# Reshaping a minibinder on the sheet of a stress responsive A/B barrel domain

The binder covers a stretch of β-sheet on the Stress responsive A/B Barrel Domain from Thorsellia. Aliphatic and aromatic side chains rise from these strands, with charged residues beside them and in the surrounding loops.

Target sequence: MIRHIVLFRLHEFADGFDKNTNIERVKAALLACKSLPGIEKFEVITAKDGLEATMDVLLDTVFTDKSALDAYQVAPIHQEAVELIGKVRSARECFDYEI

The starting design is a minibinder of 90 residues: QPPALDPELMDALSAAELARFMIIYRMYRFYPGALTPEELALARRVLRRRFGVDPDAAEDIHVDPEPMSPAELAEQARMLRQILAEELNQ

Predicted starting complex, target first:
Amino acid sequence: MIRHIVLFRLHEFADGFDKNTNIERVKAALLACKSLPGIEKFEVITAKDGLEATMDVLLDTVFTDKSALDAYQVAPIHQEAVELIGKVRSARECFDYEI
Amino acid sequence: QPPALDPELMDALSAAELARFMIIYRMYRFYPGALTPEELALARRVLRRRFGVDPDAAEDIHVDPEPMSPAELAEQARMLRQILAEELNQ
Repeated sequence: MIRHIVLFRLHEFADGFDKNTNIERVKAALLACKSLPGIEKFEVITAKDGLEATMDVLLDTVFTDKSALDAYQVAPIHQEAVELIGKVRSARECFDYEI
Repeated sequence: QPPALDPELMDALSAAELARFMIIYRMYRFYPGALTPEELALARRVLRRRFGVDPDAAEDIHVDPEPMSPAELAEQARMLRQILAEELNQ
């Protein structure tokens, strides 16, 4: 299995919305991907869920294998999330390891 | 050779702890020039002792960081210093 973890920091204002609204937009877009095949864990954590104020959104996922992760990354619903996130994020960190 | 990363310890981390790990690890491995020698030594100790990761041997961890501008790097270094100060106060 592969654990794929992504952290985002968002701009205070972007794409016509304040940070708190954009956090909810990003969370919803990421959670829309949760039904894709090959996902063992899919959690989106924000400040309301106890994430520290230095980062705004944490995506914590586990995929059955590399093929499932690769399919997720090219899926149309994921590409919609990437497009939204690209409009509102100021920073992104990604961390992958095999479990 | 012992593994560079302990998956069970990593799985047990809270979201806040995981976020701290990722910031410390990225700065230590990819931007060490932004840190003082004392900050590097502390970061290495925290990664090994708190998170069960040997950052000097963790070649099996894939990190795909975006390039950072000087302003972004300065902000990340500030975040790291805050995290390390909090770890010292335990």

Its second helix lies across target Ile5, Leu7, Glu93 and Phe95. Its N-terminal segment meets target Tyr97, a long loop follows the strand bearing target Asp96, and its fourth helix reaches target Arg9, Thr54 and Met55.

All structures and outcomes here come from computational prediction, and none has been confirmed by experiment. Each step makes substitutions in the working design, the best binder so far, and is compared with it.

## Step 1: Met22Lys

Binder Met22, in helix 2, rests among target Ile5, Leu7, Glu93 and Phe95. Lysine in its place is predicted to weaken binding severely, and methionine stays.

No reliable bound arrangement emerges. Although lysine could in principle pair with target Glu93, burying its charge among nonpolar neighbours probably costs more than that pairing would return.

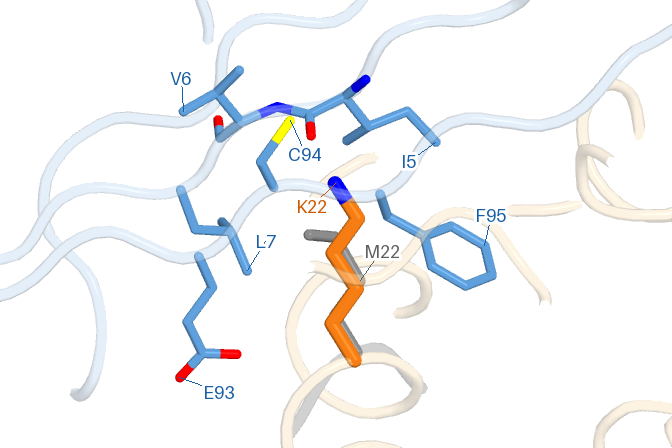
Met22Lys overlaid on the working design's pose, with the old side chain gray, the new one orange, and target residues including Ile5, Leu7, Glu93 and Phe95 blue. These views use one predicted model apiece and draw its polar contacts as dashes; the text goes by what most predictions agree on, which may be fewer bonds.

## Step 2: Ala15Trp + Leu18Val + Arg20Tyr

Along binder helix 2, Ala15 touches target Ile45, Leu18 meets target Ile5 and Leu58, and Arg20 forms a salt bridge with target Glu52. Predicted binding is essentially unchanged, so the substitutions are not kept.

The tryptophan spreads over target Glu43, Ile45, Leu58 and Asp60, hydrogen bonding to the last. The valine retains only target Ile5, and the tyrosine gives up the salt bridge. Gains and losses may cancel.

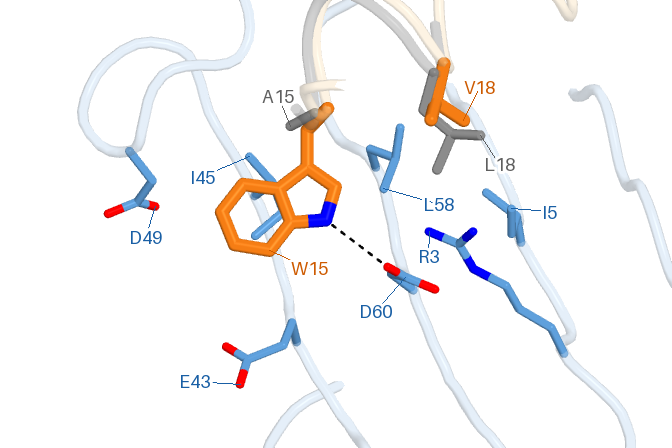
Ala15Trp + Leu18Val near target Ile5, Glu43, Ile45, Leu58 and Asp60.

## Step 3: Arg20Asn + Phe21Leu + Asp64Asn

Binder Arg20 pairs with target Glu52, its neighbour Phe21 leans on target Phe95, and Asp64 in the binder's loop grazes target Arg92 and Cys94. The substitutions leave predicted binding about the same and are set aside.

Binder Asn20 makes no lasting contact, Leu21 still meets target Phe95, and Asn64 remains peripheral. This suggests that the salt bridge is dispensable and that another hydrophobic residue can serve at position 21.

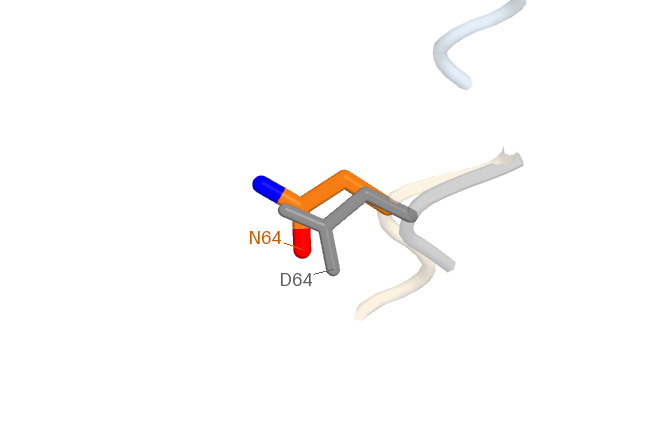
Asp64Asn, with no target residue near enough to be drawn.

## Step 4: Ala16Ser + Leu18Gln + Ala19Val

In helix 2, binder Ala16 skims target Gly50 and Glu52, Leu18 contacts target Ile5 and Leu58, and Ala19 sits against target Leu7. This combination is predicted to diminish binding greatly and is discarded.

The variant cannot be placed with confidence. Glutamine brings a polar amide to a hydrophobic patch, and valine may crowd the space alanine fills, but their effects cannot be separated.

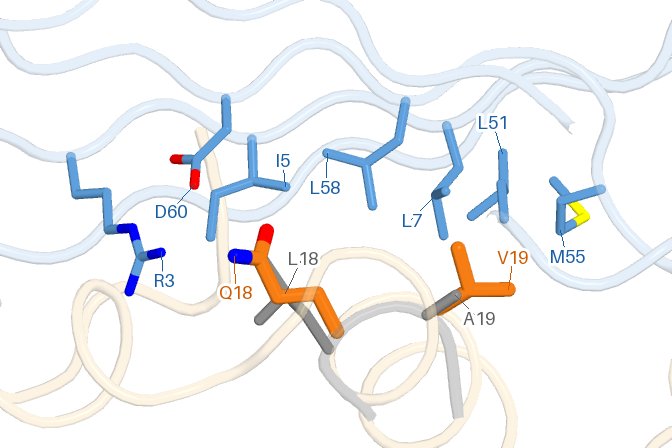
Leu18Gln + Ala19Val superimposed on the working design's pose, near target Ile5, Leu7, Met55 and Leu58.

## Step 5: Arg26Tyr + His62Lys + Glu66Trp

Binder Arg26, in helix 2, forms a salt bridge with target Glu93 and a hydrogen bond to the backbone of target Arg92. In the binder's loop, His62 pairs backbone to backbone with target Asp96, and Glu66 bridges to target Arg89. The set is predicted to improve binding and enters the working design.

The tyrosine lies against target Glu93, the lysine preserves the backbone bond, and the tryptophan rests on target Arg89 and Arg92. Aromatic packing may repay the lost salt bridges, which often contribute little when exposed to water, though no single substitution can be credited.

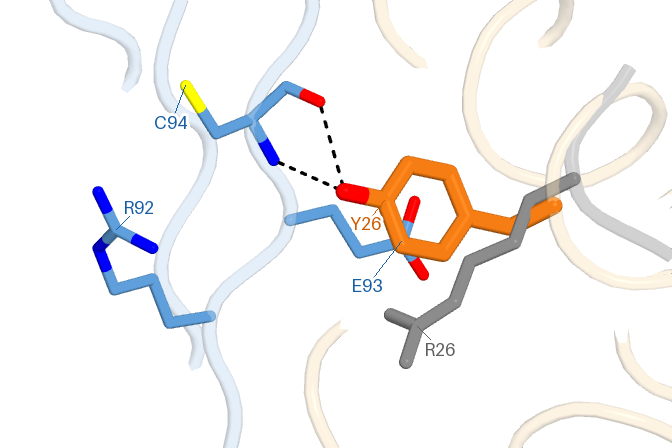
Arg26Tyr beside target Arg92, Glu93 and Cys94.

## Step 6: Leu18Phe + Lys62Arg + Glu72Pro

Binder Leu18 touches target Ile5, Lys62 holds the backbone bond to target Asp96, and Glu72, in helix 4, brushes target Ser90. Predicted binding is sharply reduced, and the working design stands.

There is no dependable complex to inspect. Phenylalanine may be too bulky beneath helix 2, or proline, which lacks a backbone amide hydrogen, may disturb helix 4.

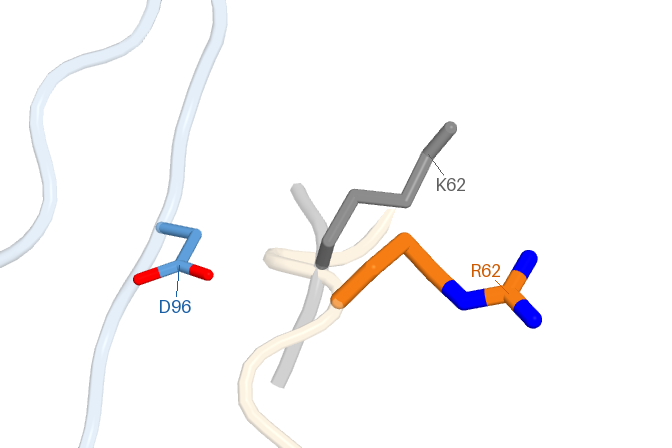
Lys62Arg overlaid on the working design's pose beside target Asp96.

## Step 7: Ala15Ile + Glu72Gln + Glu75His

Binder Ala15 meets target Ile45, while Glu72 and Glu75 in helix 4 lightly touch target Ser90 and Arg9, respectively. The substitutions are predicted to impair binding heavily and are dropped.

The isoleucine still contacts target Ile45, the glutamine hydrogen bonds to the backbone of target Ser90, and the histidine stays near target Arg9. These contacts do not explain the loss.

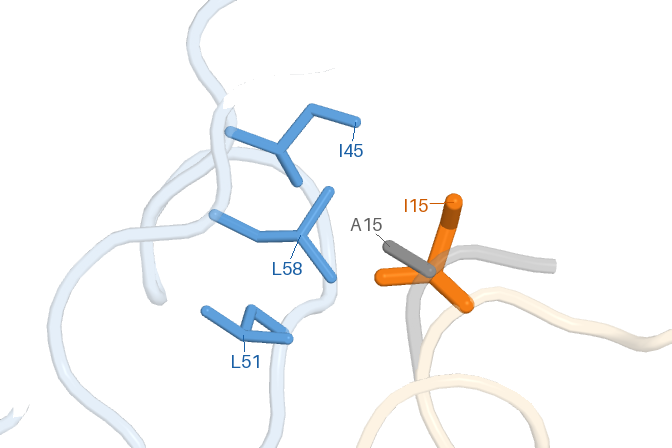
Ala15Ile among target Ile45, Leu51 and Leu58.

## Step 8: Trp66Glu

Binder Trp66, which lies on target Arg89 and Arg92, reverts to glutamate. This is predicted to strengthen binding and is carried forward.

The salt bridge to target Arg89 returns, suggesting that this basic patch suits a carboxylate better than an indole ring. The design now differs from the start only by Arg26Tyr + His62Lys, so that pair is beneficial without the tryptophan. A favorable group of substitutions can conceal an unfavorable member.

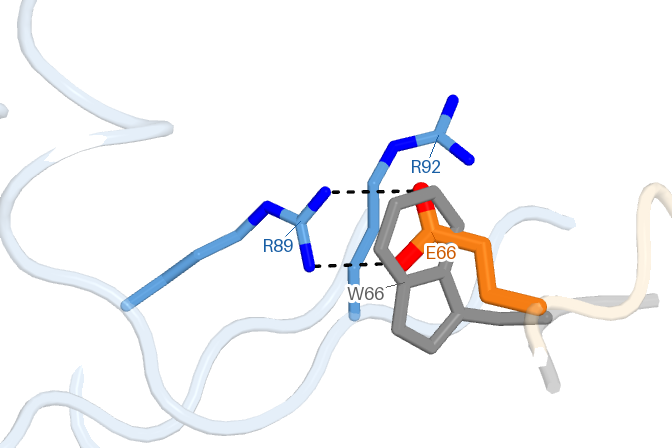
Trp66Glu next to target Arg89 and Arg92.

## Step 9: Met22Phe

Phenylalanine replaces binder Met22 amid target Ile5, Leu7, Glu93 and Phe95. Predicted binding is greatly reduced, so methionine remains.

The binder finds no convincing position on the target. Hydrophobicity alone appears insufficient here: a broad, rigid ring probably cannot fit where the flexible methionine does.

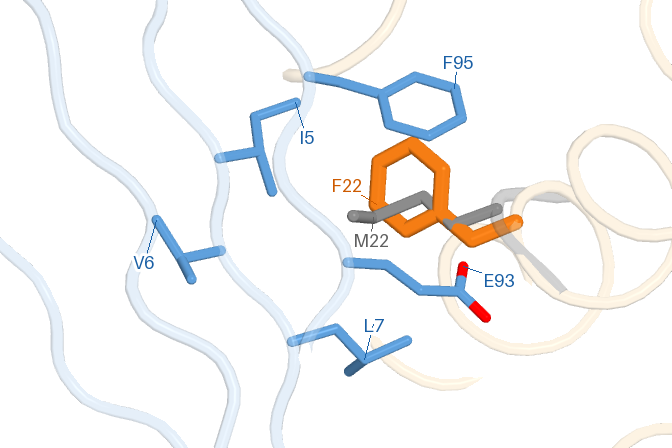
Met22Phe placed on the working design's pose, with target Ile5, Leu7, Glu93 and Phe95.

## Step 10: Asp11Ala + Phe21Leu + Ile23Phe

Binder Asp11, in helix 1, grazes target Arg3 and Tyr97. In helix 2, Phe21 contacts target Phe95, and Ile23 contacts target Thr54 and Met55. Together the changes are predicted to weaken binding drastically, and none is retained.

The modelled placement is uncertain. Since Phe21Leu is tolerated in step 3, suspicion falls on the added bulk at position 23 or the loss of an acid near target Arg3.

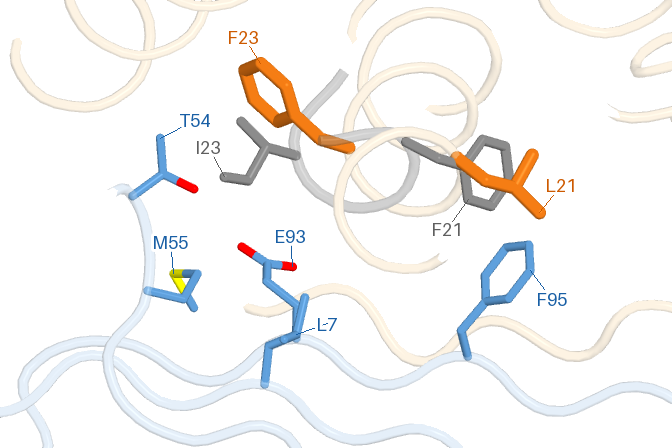
Phe21Leu + Ile23Phe with target Leu7, Thr54, Met55, Glu93 and Phe95.

## Step 11: Phe21Glu

Binder Phe21, whose ring meets target Phe95, becomes glutamate. The substitution is predicted to diminish binding severely and is rejected.

No well-defined complex results. Given the earlier tolerance of leucine, the likely requirement is nonpolar cover for target Phe95, which a carboxylate cannot supply.

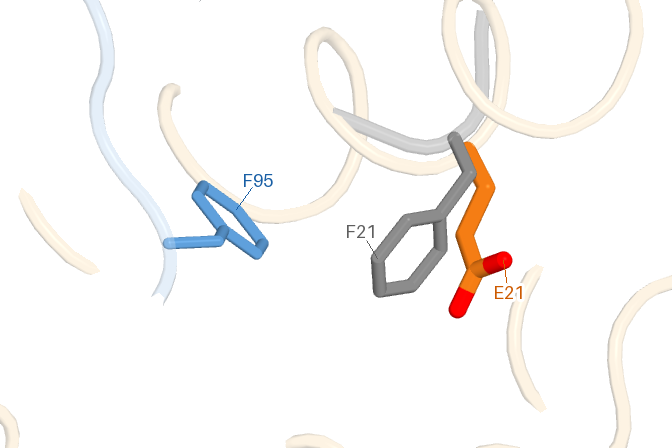
Phe21Glu superimposed on the working design's pose beside target Phe95.

## Step 12: Met22Glu + Lys62Tyr + Glu75Asp

Binder Met22 sits among target Ile5, Leu7, Glu93 and Phe95, Lys62 bonds through its backbone to target Asp96, and Glu75 rests against target Arg9. Predicted binding is much reduced, and the working design is left as it is.

The bound arrangement is again unresolved. Glutamate at position 22 is a plausible cause, since it would bury a negative charge beside target Glu93, although the other substitutions may contribute.

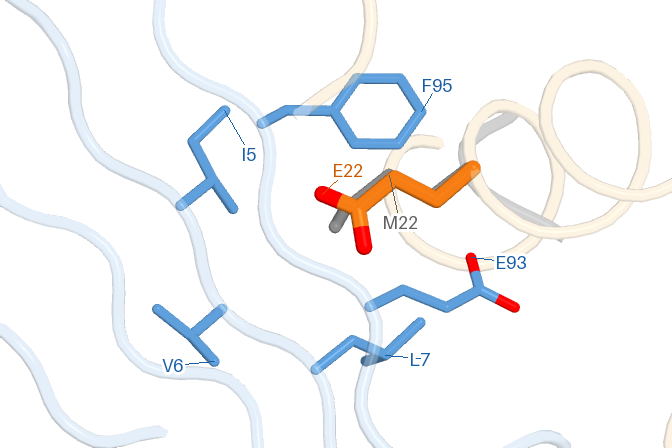
Met22Glu overlaid on the working design's pose, among target Ile5, Leu7, Glu93 and Phe95.

## Step 13: Asp64Trp

Tryptophan replaces Asp64, a binder loop residue in marginal contact with target Arg92 and Cys94. Predicted binding is practically unchanged, and aspartate stays.

Even this large ring only skims target Cys94 and Asp96. As with asparagine in step 3, the side chain probably faces mostly solvent.

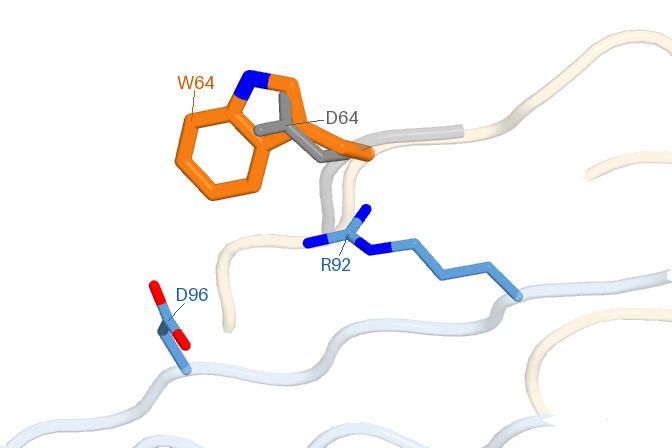
Asp64Trp near target Arg92 and Asp96.

## Step 14: Val63Trp

In the same loop, binder Val63 touches target Phe95. Tryptophan here is predicted to impair binding and is not adopted.

The new ring reaches target Cys94 as well as Phe95, but binder Tyr25 loses its own contact with target Phe95. The larger residue may gain its place by displacing a useful neighbour.

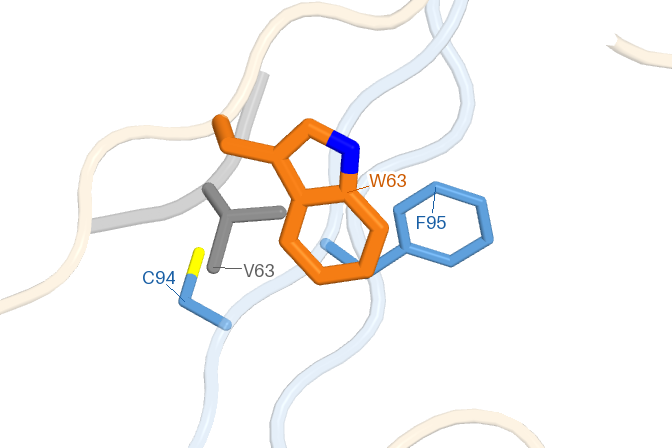
Val63Trp beside target Cys94 and Phe95.

## Step 15: Leu5Met + Asp11Asn + Tyr26Arg

Near the binder's N-terminus, Leu5 lies on target Tyr97 and Asp11 brushes target Arg3 and Tyr97. Binder Tyr26 covers target Glu93. This set is predicted to weaken binding greatly and is abandoned.

The methionine keeps contact with target Tyr97, and the asparagine hydrogen bonds to it. The arginine regains its links to target Glu93 and the Arg92 backbone, while binder Ile23 and Glu72 lose contact with target Thr54 and Ser90, respectively. Removing the tyrosine may be costly, but the contacts offer no clear explanation.

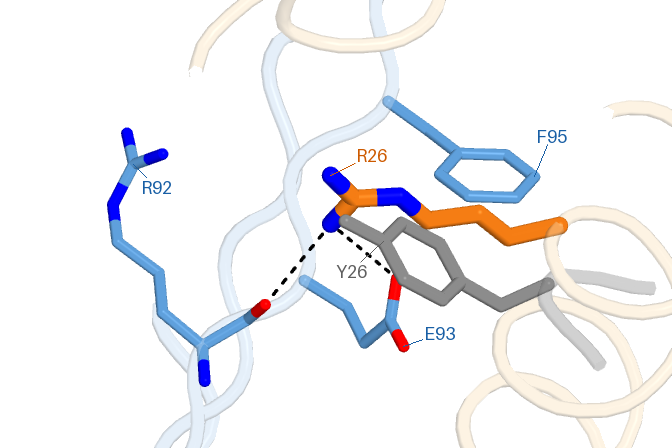
Tyr26Arg with target Arg92, Glu93 and Phe95.

## Step 16: Ala19Val + Ile23Val + Glu66Ala

Binder Ala19 meets target Leu7, Ile23 meets target Thr54 and Met55, and Glu66 pairs with target Arg89. Predicted binding is reduced, so all three residues stay.

Binder Val19 adds target Leu51 and Met55 to its contacts, but Val23 withdraws from that target loop, and Ala66 touches target Arg92 with no salt bridge. The lost packing and charge pairing plausibly outweigh the additions.

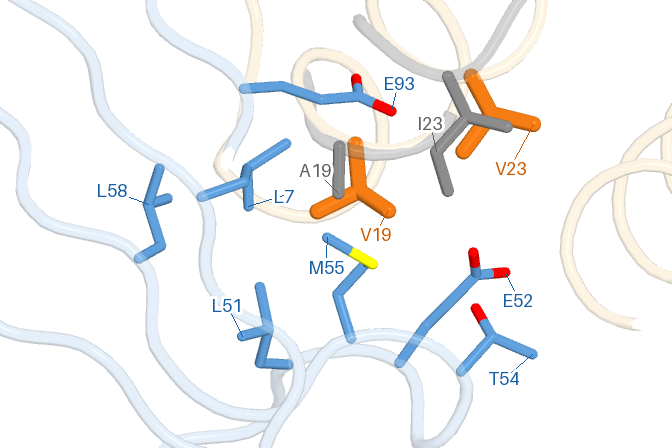
Ala19Val + Ile23Val near target Leu7, Leu51, Thr54, Met55 and Glu93.

## Step 17: Pro7Arg + Met22Ile + Ile61Leu

Binder Pro7, in helix 1, has no persistent target contact. Binder Met22 fills the space among target Ile5, Leu7, Glu93 and Phe95, and loop residue Ile61 touches target Phe95. The combination is predicted to boost binding and becomes the working design.

The arginine reaches target Tyr97, and the isoleucine keeps methionine's partners. Binder Leu61 meets target Ile2, Asp96 and Tyr97, taking over the Asp96 backbone bond from binder Lys62. Binder Asp60 now touches target Phe95, while binder Leu18 leaves target Ile5. A reseated loop and a less flexible side chain at position 22 could both help, but neither is tested alone.

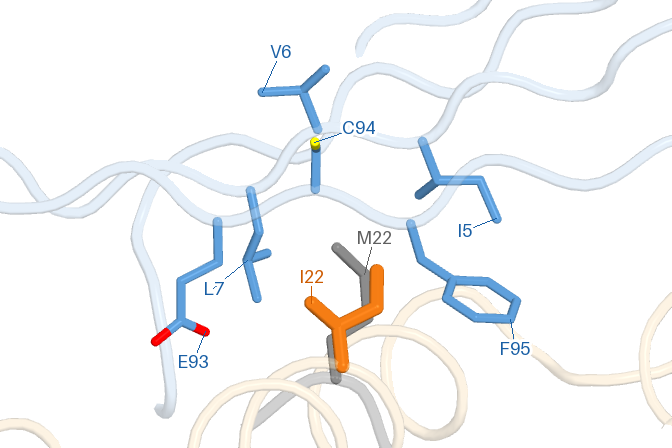
Met22Ile among target Ile5, Leu7, Glu93 and Phe95.

## Step 18: Met10Ile + Tyr26Arg + Asp64Gly

Binder Met10, in helix 1, lies against target Tyr97 and hydrogen bonds through its backbone to target Arg3. Binder Tyr26 rests on target Glu93, and binder Asp64 has no stable partner. The changes are predicted to diminish binding sharply and are not kept.

The isoleucine retains target Tyr97 but loses the Arg3 bond, the arginine bridges to target Glu93, and the glycine makes no steady contact. The missing bond, a looser loop or, as in step 15, the removal of tyrosine may be responsible.

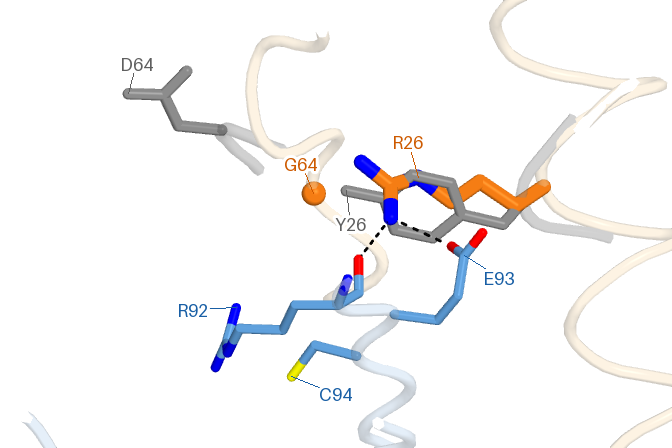
Tyr26Arg + Asp64Gly with target Arg92, Glu93 and Cys94.

## The resulting design

The best design overall carries Pro7Arg + Met22Ile + Arg26Tyr + Ile61Leu + His62Lys. Its predicted binding is greatly improved over the start, and its interface is modelled with confidence.

Final sequence: QPPALDRELMDALSAAELARFIIIYYMYRFYPGALTPEELALARRVLRRRFGVDPDAAEDLKVDPEPMSPAELAEQARMLRQILAEELNQ

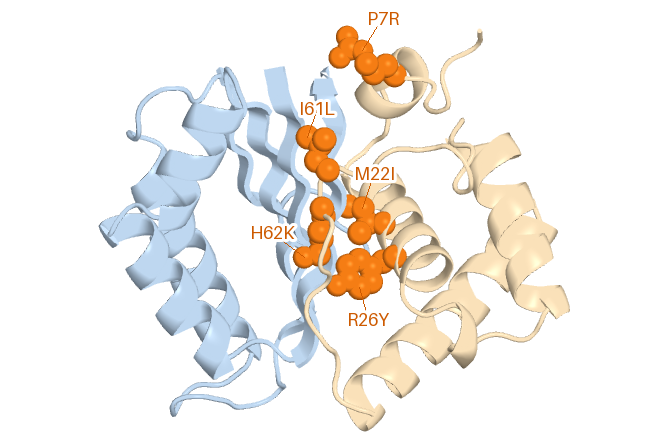
The whole final complex, with the target pale blue, the binder pale orange and the side chains that differ from the start as orange spheres.

## What this target wants from a binder

The predictions favor a closely fitted hydrophobic helix over target Ile5, Leu7 and Phe95. Binder position 22 suits isoleucine or methionine, while lysine or phenylalanine alone is enough to disrupt the modelled complex. Position 21 calls for a nonpolar residue such as phenylalanine or leucine. Evidence from combined substitutions also supports keeping binder Ala19, Ile23 and an aliphatic residue at 18.

Around that core, the predictions favor glutamate at binder position 66, facing target Arg89. They lean toward tyrosine over arginine at 26, against target Glu93, although that exchange is never isolated. Every working design keeps a backbone bond from binder position 61 or 62 to target Asp96, and the best also covers target Tyr97 with binder Leu5, Arg7, Met10 and Leu61. Binder positions 20 and 64 appear more permissive.

The changes to avoid, on these predictions, are a charge at binder position 22, an acid at 21, and large rings at 22 or 63. An added hydrogen bond or salt bridge is no guarantee of better predicted binding, so each is best weighed against the packing it displaces.